# A nanobody against a MaoC family dehydratase

Let's begin with an arginine. It sits on a strand of our target, a MaoC family dehydratase from a Chloroflexota bacterium, and offers a binder both a positive charge and a long stem to lean on. Our binder is a 119-residue nanobody. Every structure and outcome we discuss is computed rather than measured.

Here is the target: MPVPKVGQYAERSMMITPDHLEAFARLSGDRNPAHFDDSFARGIGFDGRIAHGAVTASLLSAVLGMDLPGPGSIFLEQRIRFTKPVYPGDRITARLAVAKVREDKPIVTLSAVVTKADGTRVAEGELVVLVREPATA

And here is the starting nanobody: QVQLAETGGGLVQPGGARTLSCAASESISSINFMGWYRQAPGKPRELVAEIAADGGTKYGDSLKGRFTISRDNAANTVNLQMNNLAPEDTALYYCNAERIVNPLLEGYWGQGTQVTVSS

Predicted complex (target, then binder):
């Protein structure tokens, strides 16, 4: 698998659903009422329950592992700032773009953004990945 | 910092055509993605079209085929050609850009230009 070039990009979209929040709670144990109780979430300043930041960020992992660089990619570092809440019913798009490729090792820095359908940013940051070629028979 | 300026809005007859242009304060060859969103009265803002630096394009779900986005590197603009306009296309049209400022992908918005399709 060739190391990607600066300026290459990939993206995926998904609609966030309550089932995604439940699945993440089963995975992590994170049942913070901000994610499950609309009245609680409104009491702390949101319009209703919000998706876990980790659920929003998980779509970046899919882009990384499946699309750019794709299979064989290994996370080394992730730095993500969450800038706006995501609600069940929102469609989000996760975009990665290659910002830097090291000359001495197959290590790639990817710019990351997650946006809603209206273009509003909900997360942004960077990923650092090692591109490994699978062993062949 | 990239500043964006939209031109080409105005009043147009149904079935007519119009080109919007977005000029950038920096060379568009240094900008990774540029595109257009629109917001009609009482509706959420929506993607119209986007063009990547490599020429890849994407369009809003219902707009492909009537609208075409292109880069004009010589004029330093991204243009939206709109054909067969209908009253439903009446909206404030915003230019949007994203540029890698290593390592972050920074975003910029224009102030918008109004397109009004009247009968």
């Amino acid at each position: 698998m060739p190391v990607p070039k600066v300026g290459q990009y990939a993206e995926r979209s998904m609609m966030i659903t309550p089932d995604h929040l439940e699945a993440f709670a089963r995975l992590s144990g994170d049942r913070n009422p901000a994610h499950f109780d609309d009245s609680f979430a409104r009491g702390i300043g949101f319009d209703g329950r919000i998706a876990h930041g980790a659920v929003t960020a998980s779509l970046l992992s899919a882009v990384l592992g499946m699309d750019l660089p794709g299979p064989g990619s290994i996370f080394l570092e992730q730095r993500i700032r969450f800038t706006k809440p995501v609600y069940p019913g929102d469609r989000i798009t996760a975009r990665l773009a290659v910002a830097k490729v090291r000359e001495d090792k197959p290590i790639v820095t990817l710019s990351a953004v997650v946006t809603k359908a209206d273009g509003t940013r909900v997360a942004e940051g960077e990923l650092v990945v090692l591109v490994r070629e699978p062993a062949t028979a | 910092q990239v500043q964006l300026a939209e031109t080409g809005g105005g009043l147009v007859q149904p079935g007519g055509a119009r080109t919007l242009s977005c000029a950038a304060s920096e060379s568009i060859s240094s900008i990774n993605f540029m595109g257009w969103y629109r917001q009609a009265p009482g509706k959420p803002r929506e993607l119209v079209a986007e063009i990547a630096a490599d020429g890849g394009t994407k369009y809003g779900d219902s707009l492909k085929g009537r609208f075409t986005i292109s880069r004009d590197n010589a004029a330093n603009t991204v243009n939206l050609q709109m054909n067969n306009l209908a009253p439903e296309d009446t909206a404030l049209y915003y230019c949007n850009a994203e540029r890698i400022v290593n390592p972050l992908l920074e975003g910029y918005w224009g102030q918008g230009t109004q397109v009004t399709v009247s009968s």

We number straight along each chain, without an antibody numbering scheme. That arginine is the target's Arg95, and it meets the binder's Phe33, Glu50 and Glu98. The binder's CDR3 reaches across the neighboring strands, while its framework residues Tyr37, Arg45 and Trp109 meet the target's loop at Asp118 and Gly119. Every mutation is in the binder.

## 1. F33Q/L104F

Phe33, in CDR1, rests against the target's Tyr9 and Arg95, and Leu104, in CDR3, lies over its Gly125. We make the first polar and the second aromatic.

The variant's predicted affinity decreases sharply, and no reliable binding arrangement emerges. Glutamine may be a poor substitute for a flat ring, or phenylalanine may crowd the strand at Gly125. We keep the starting design.

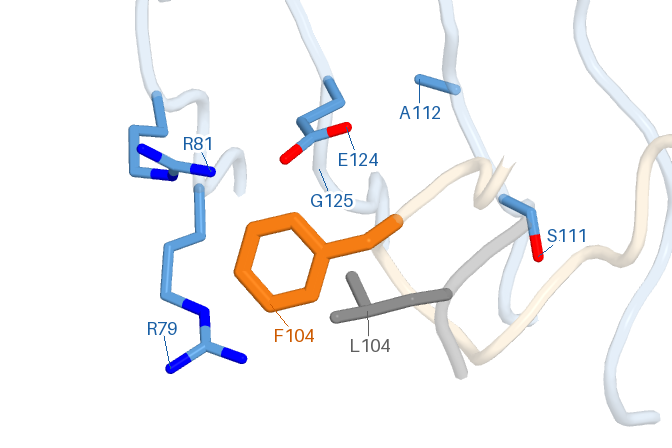
L104F, overlaid on the earlier pose near the target's Ser111 and Gly125, with the old side chain gray, the new one orange and target residues blue. In every panel, a dashed line is a polar contact in that particular model; only those that persist from model to model count as bonds in the text.

## 2. E50Y/A52S

Now to CDR2. Glu50 forms a salt bridge with the target's Arg95, though it also sits near the negative Glu11. Ala52 touches the target's Tyr9.

With E50Y/A52S introduced, predicted affinity falls steeply, and the nanobody has no convincing placement. Tyrosine gives up the salt bridge and adds bulk, while serine puts a hydroxyl into a nonpolar contact. Either could be responsible.

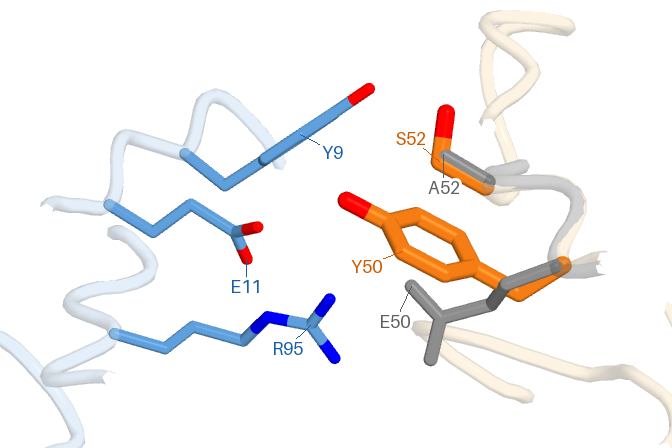
E50Y/A52S, overlaid on the earlier pose beside the target's Tyr9, Glu11 and Arg95.

## 3. P103R/L105V

In CDR3, Pro103 lies against the target's Glu126 and makes a backbone hydrogen bond to Ser111. Leu105 touches the target's Val113, and its backbone bonds to Arg121.

Given P103R/L105V, the variant is expected to fall far short of the best design so far. We get no dependable pose. Losing proline's rigidity while adding a shorter, beta-branched side chain could unsettle the loop.

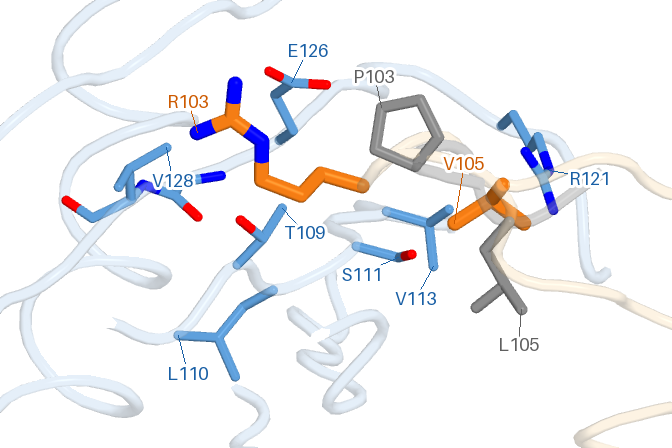
P103R/L105V, overlaid on the earlier pose near the target's Ser111, Val113, Arg121 and Glu126.

## 4. N32L/F33N

Back in CDR1, Asn32 only grazes the target's Gly7, while Phe33 sits against Tyr9 and Arg95.

Predicted affinity after this pair is greatly reduced, and the complex is uncertain. I suspect the missing ring, since a small amide covers much less surface, but Leu32 may contribute too.

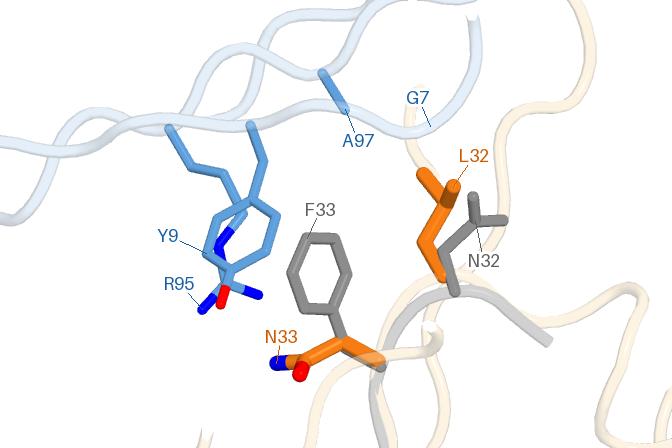
N32L/F33N, overlaid on the earlier pose by the target's Gly7, Tyr9 and Arg95.

## 5. I100Y/L105I

Ile100, in CDR3, makes a nonpolar contact with the target's Ala99. We enlarge it to tyrosine and swap Leu105, which touches the target's Val113, for its isomer.

Under I100Y/L105I, computed affinity goes down a long way, with no trustworthy pose to inspect. Tyrosine may be too large here, or isoleucine's branch near the backbone may fit poorly, as valine's might.

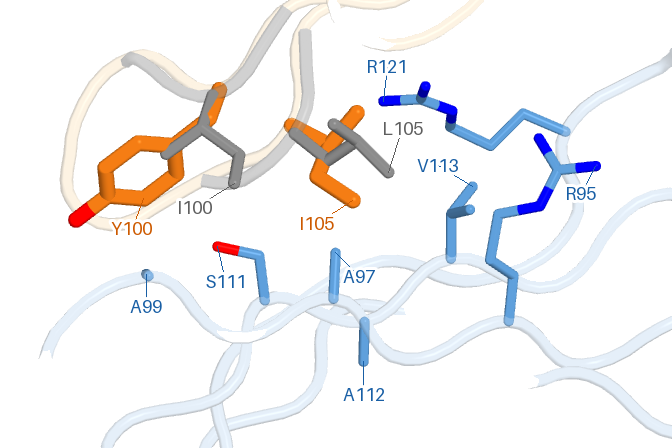
I100Y/L105I with the target's Ala97, Ala99, Val113 and Arg121.

## 6. D54I

Asp54, in CDR2, just brushes the target's Tyr9. What happens if we make it hydrophobic?

This variant is predicted to bind far more loosely, and it finds no settled position. So faint a contact doesn't explain that. Aspartate often stabilizes turns, so the cost may lie in the shape of CDR2 itself.

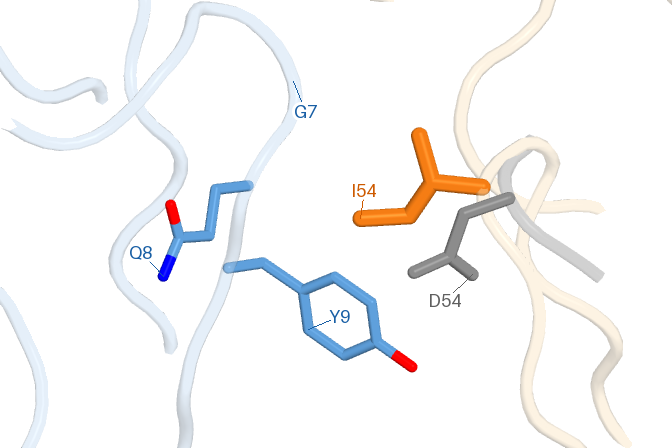
D54I beside the target's Gly7, Gln8 and Tyr9.

## 7. P103D

Here we change only Pro103, which touches the target's Glu126 and bonds through its backbone to Ser111.

The P103D variant's predicted affinity decreases greatly, and its placement is unreliable. Plausibly, we have loosened the loop and put an uncompensated negative charge beside Glu126. The starting design still stands.

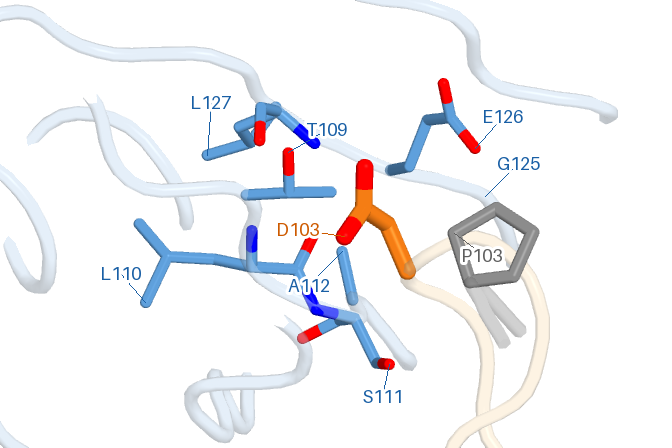
P103D, overlaid on the earlier pose near the target's Thr109, Ser111 and Glu126.

## 8. P103D/L104R

We again replace Pro103, next to the target's Glu126, with aspartate. We also change Leu104, over the target's Gly125, to arginine.

With both introduced, predicted affinity rises, and this becomes the best design so far. Asp103 keeps the backbone bond to Ser111, touches the target's Ala99 and Thr109, and forms a salt bridge with its Lys100. Arg104 still covers Gly125 and adds a salt bridge to Glu126. Nearby, the binder's Leu105 gains contact with Ser111, while its Asn102 loses both its packing and its hydrogen bond with Ala99.

Notice that Asp103 is still close to Glu126. Arg104 probably offsets that repulsion, which would explain why the same aspartate fares so differently alone. We haven't seen L104R by itself, so we carry the two forward as a pair.

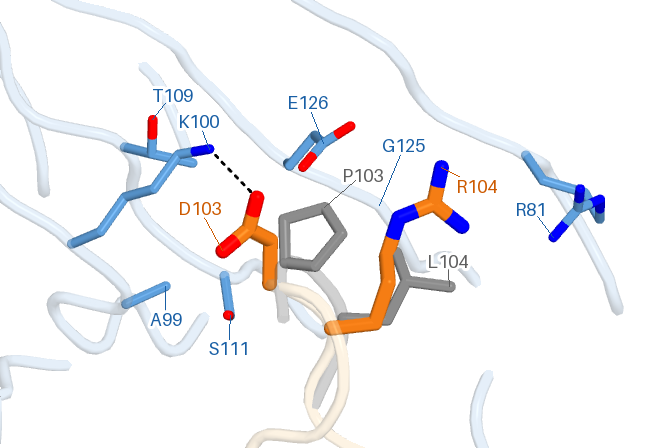
P103D/L104R with the target's Lys100, Ser111, Gly125 and Glu126.

## 9. D54N/G56F

Asp54 and Gly56, both in CDR2, have only glancing contact with the target's Tyr9.

Given D54N/G56F, we expect the variant to bind far less well than the best design so far, and no credible complex forms. The contacts offer little explanation. The loop may need aspartate's charge, or it may not accommodate a ring at position 56.

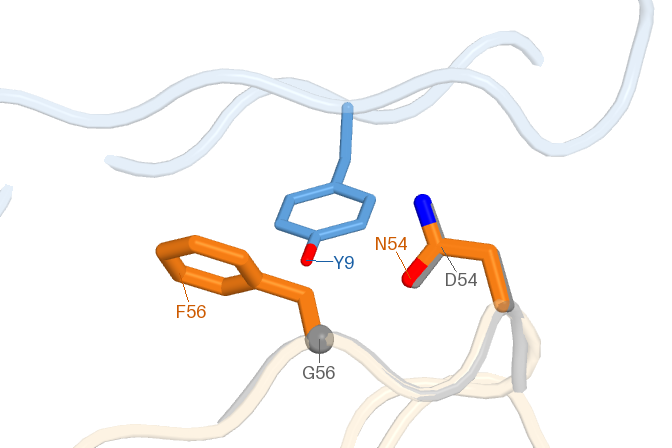
D54N/G56F, overlaid on the earlier pose next to the target's Tyr9.

## 10. E98Q

Glu98, in CDR3, makes salt bridges with the target's Arg95 and Arg121. Glutamine has nearly the same shape without the charge.

Predicted affinity after E98Q is improved, and we carry this mutation forward. Gln98 makes a hydrogen bond to Arg95, and both salt bridges are gone. The contacts alone don't account for the gain. Perhaps stripping water from a carboxylate costs more here than the bridges repay, especially with the binder's Glu50 already paired to Arg95.

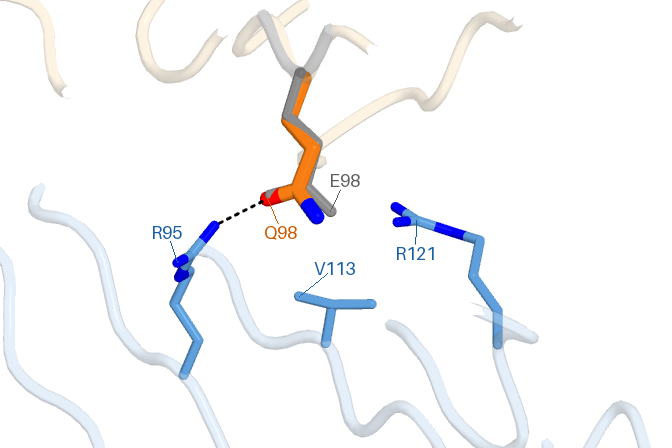
E98Q with the target's Arg95, Val113 and Arg121.

## 11. E106N

Glu106, further along CDR3, hardly reaches the target's Arg121. We make it a shorter, neutral asparagine.

Under E106N, computed affinity holds about steady. Asn106 is just as marginal a neighbor of Arg121, which suggests that this charge contributes little. We keep Glu106.

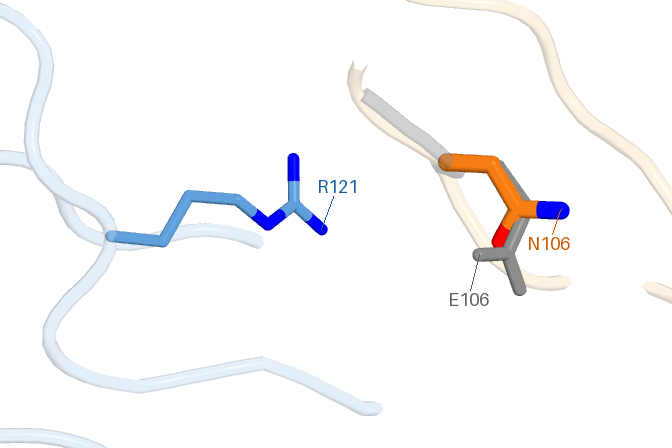
E106N near the target's Arg121.

## 12. G56K

Gly56, in CDR2, skims the target's Tyr9. This time we give it a long, positive side chain.

The variant is predicted to bind about as tightly as the best design so far. Lys56 also only skims Tyr9 and may simply extend into water. So glycine doesn't appear essential here, but with nothing gained, we retain it.

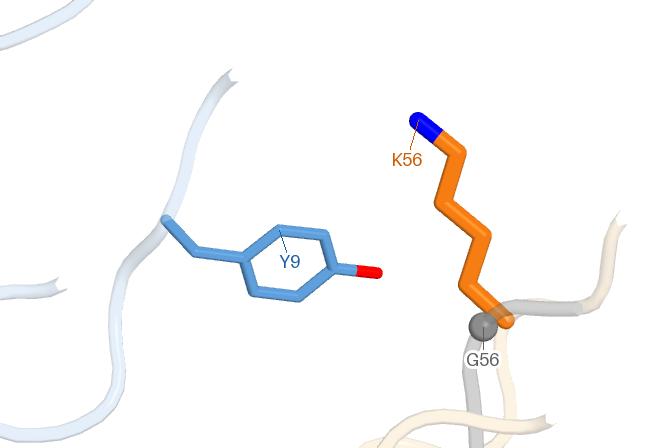
G56K near the target's Tyr9.

## 13. F33T

We return to Phe33, against the target's Tyr9 and Arg95, and change it alone to a small, polar threonine.

The variant's predicted affinity decreases drastically, leaving no well-defined pose. Because this mutation stands alone, it points directly to position 33. Threonine probably cannot fill the space where the ring meets tyrosine and arginine.

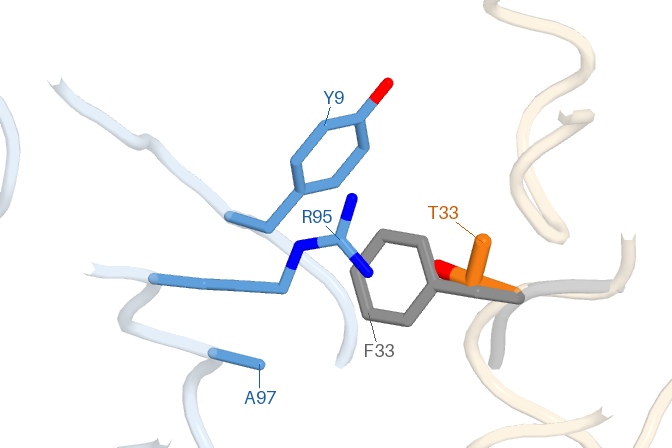
F33T, overlaid on the earlier pose by the target's Tyr9, Arg95 and Ala97.

## 14. F33L/K58E

Leucine keeps position 33 hydrophobic beside the target's Tyr9 and Arg95. We also reverse the charge of Lys58, in CDR2, which forms a salt bridge with the target's Glu11 but lies near the positive Arg95.

With F33L/K58E introduced, modelled affinity falls heavily, and the docking is doubtful. Leucine lacks an aromatic face, and Glu58 would turn attraction to Glu11 into repulsion. We can't separate those effects.

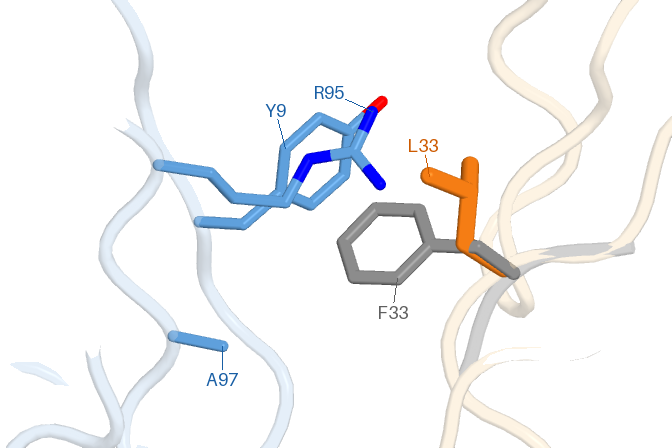
F33L, overlaid on the earlier pose by the target's Tyr9, Arg95 and Ala97.

## 15. R104K/L105P

Arg104 lies along the target's Gly125 and Glu126, with a salt bridge to the latter. Leu105 now rests on the target's Arg95 and Ser111, its backbone bonded to Arg121.

Given R104K/L105P, the variant is expected to fall far below the best design so far, without a reliable pose. Proline restricts the backbone and could disrupt the bond to Arg121. Lysine keeps the charge but may not reproduce arginine's broad contact.

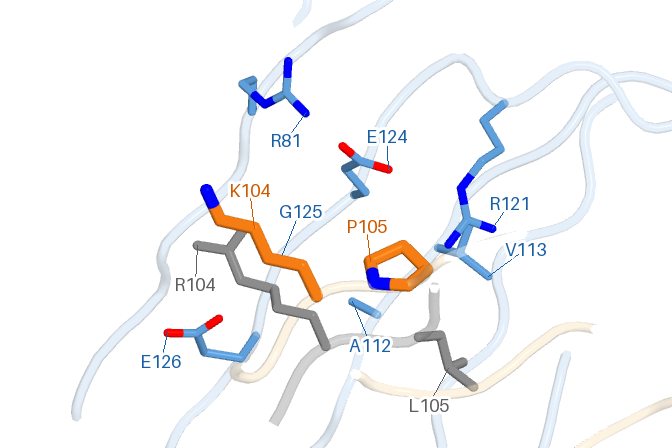
R104K/L105P, overlaid on the earlier pose near the target's Arg121, Gly125 and Glu126.

## What this target wants

The best design overall carries E98Q/P103D/L104R, all in CDR3. It is predicted to bind far better than the start, and its interface is modelled with confidence.

Here is its sequence: QVQLAETGGGLVQPGGARTLSCAASESISSINFMGWYRQAPGKPRELVAEIAADGGTKYGDSLKGRFTISRDNAANTVNLQMNNLAPEDTALYYCNAQRIVNDRLEGYWGQGTQVTVSS

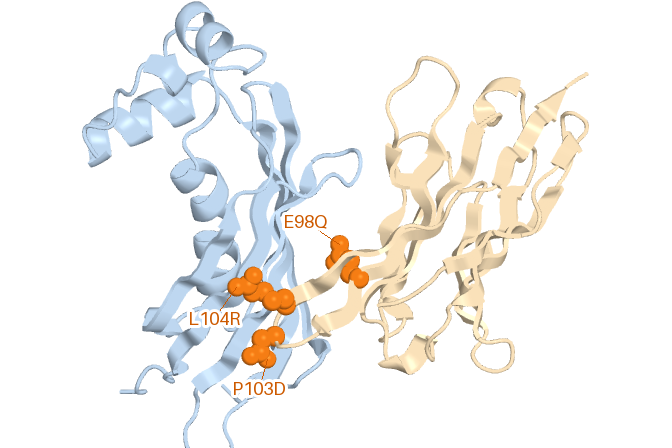
The whole final complex, with the target pale blue, the binder pale orange and side chains that differ from the start as orange spheres.

So what do the predictions favor? At binder position 33, they favor an aromatic ring against the target's Tyr9 and Arg95. At 98, they prefer a neutral hydrogen-bonding amide to an acid. At 103 and 104, they favor aspartate and arginine together, matched to the target's Lys100 and Glu126.

Around those, they support keeping the nonpolar Ala52, Ile100 and Leu105, and the salt bridges from Glu50 to the target's Arg95 and from Lys58 to its Glu11, although we see these positions changed only in pairs. The framework contacts with the target's Asp118 and Gly119 persist but go untested. Positions 56 and 106 each tolerate a polar replacement without gain.

The predictions argue against a small polar residue at 33, against Asp103 without its positive neighbor, and against isoleucine in place of Asp54, however slight that residue's contact with the target looks.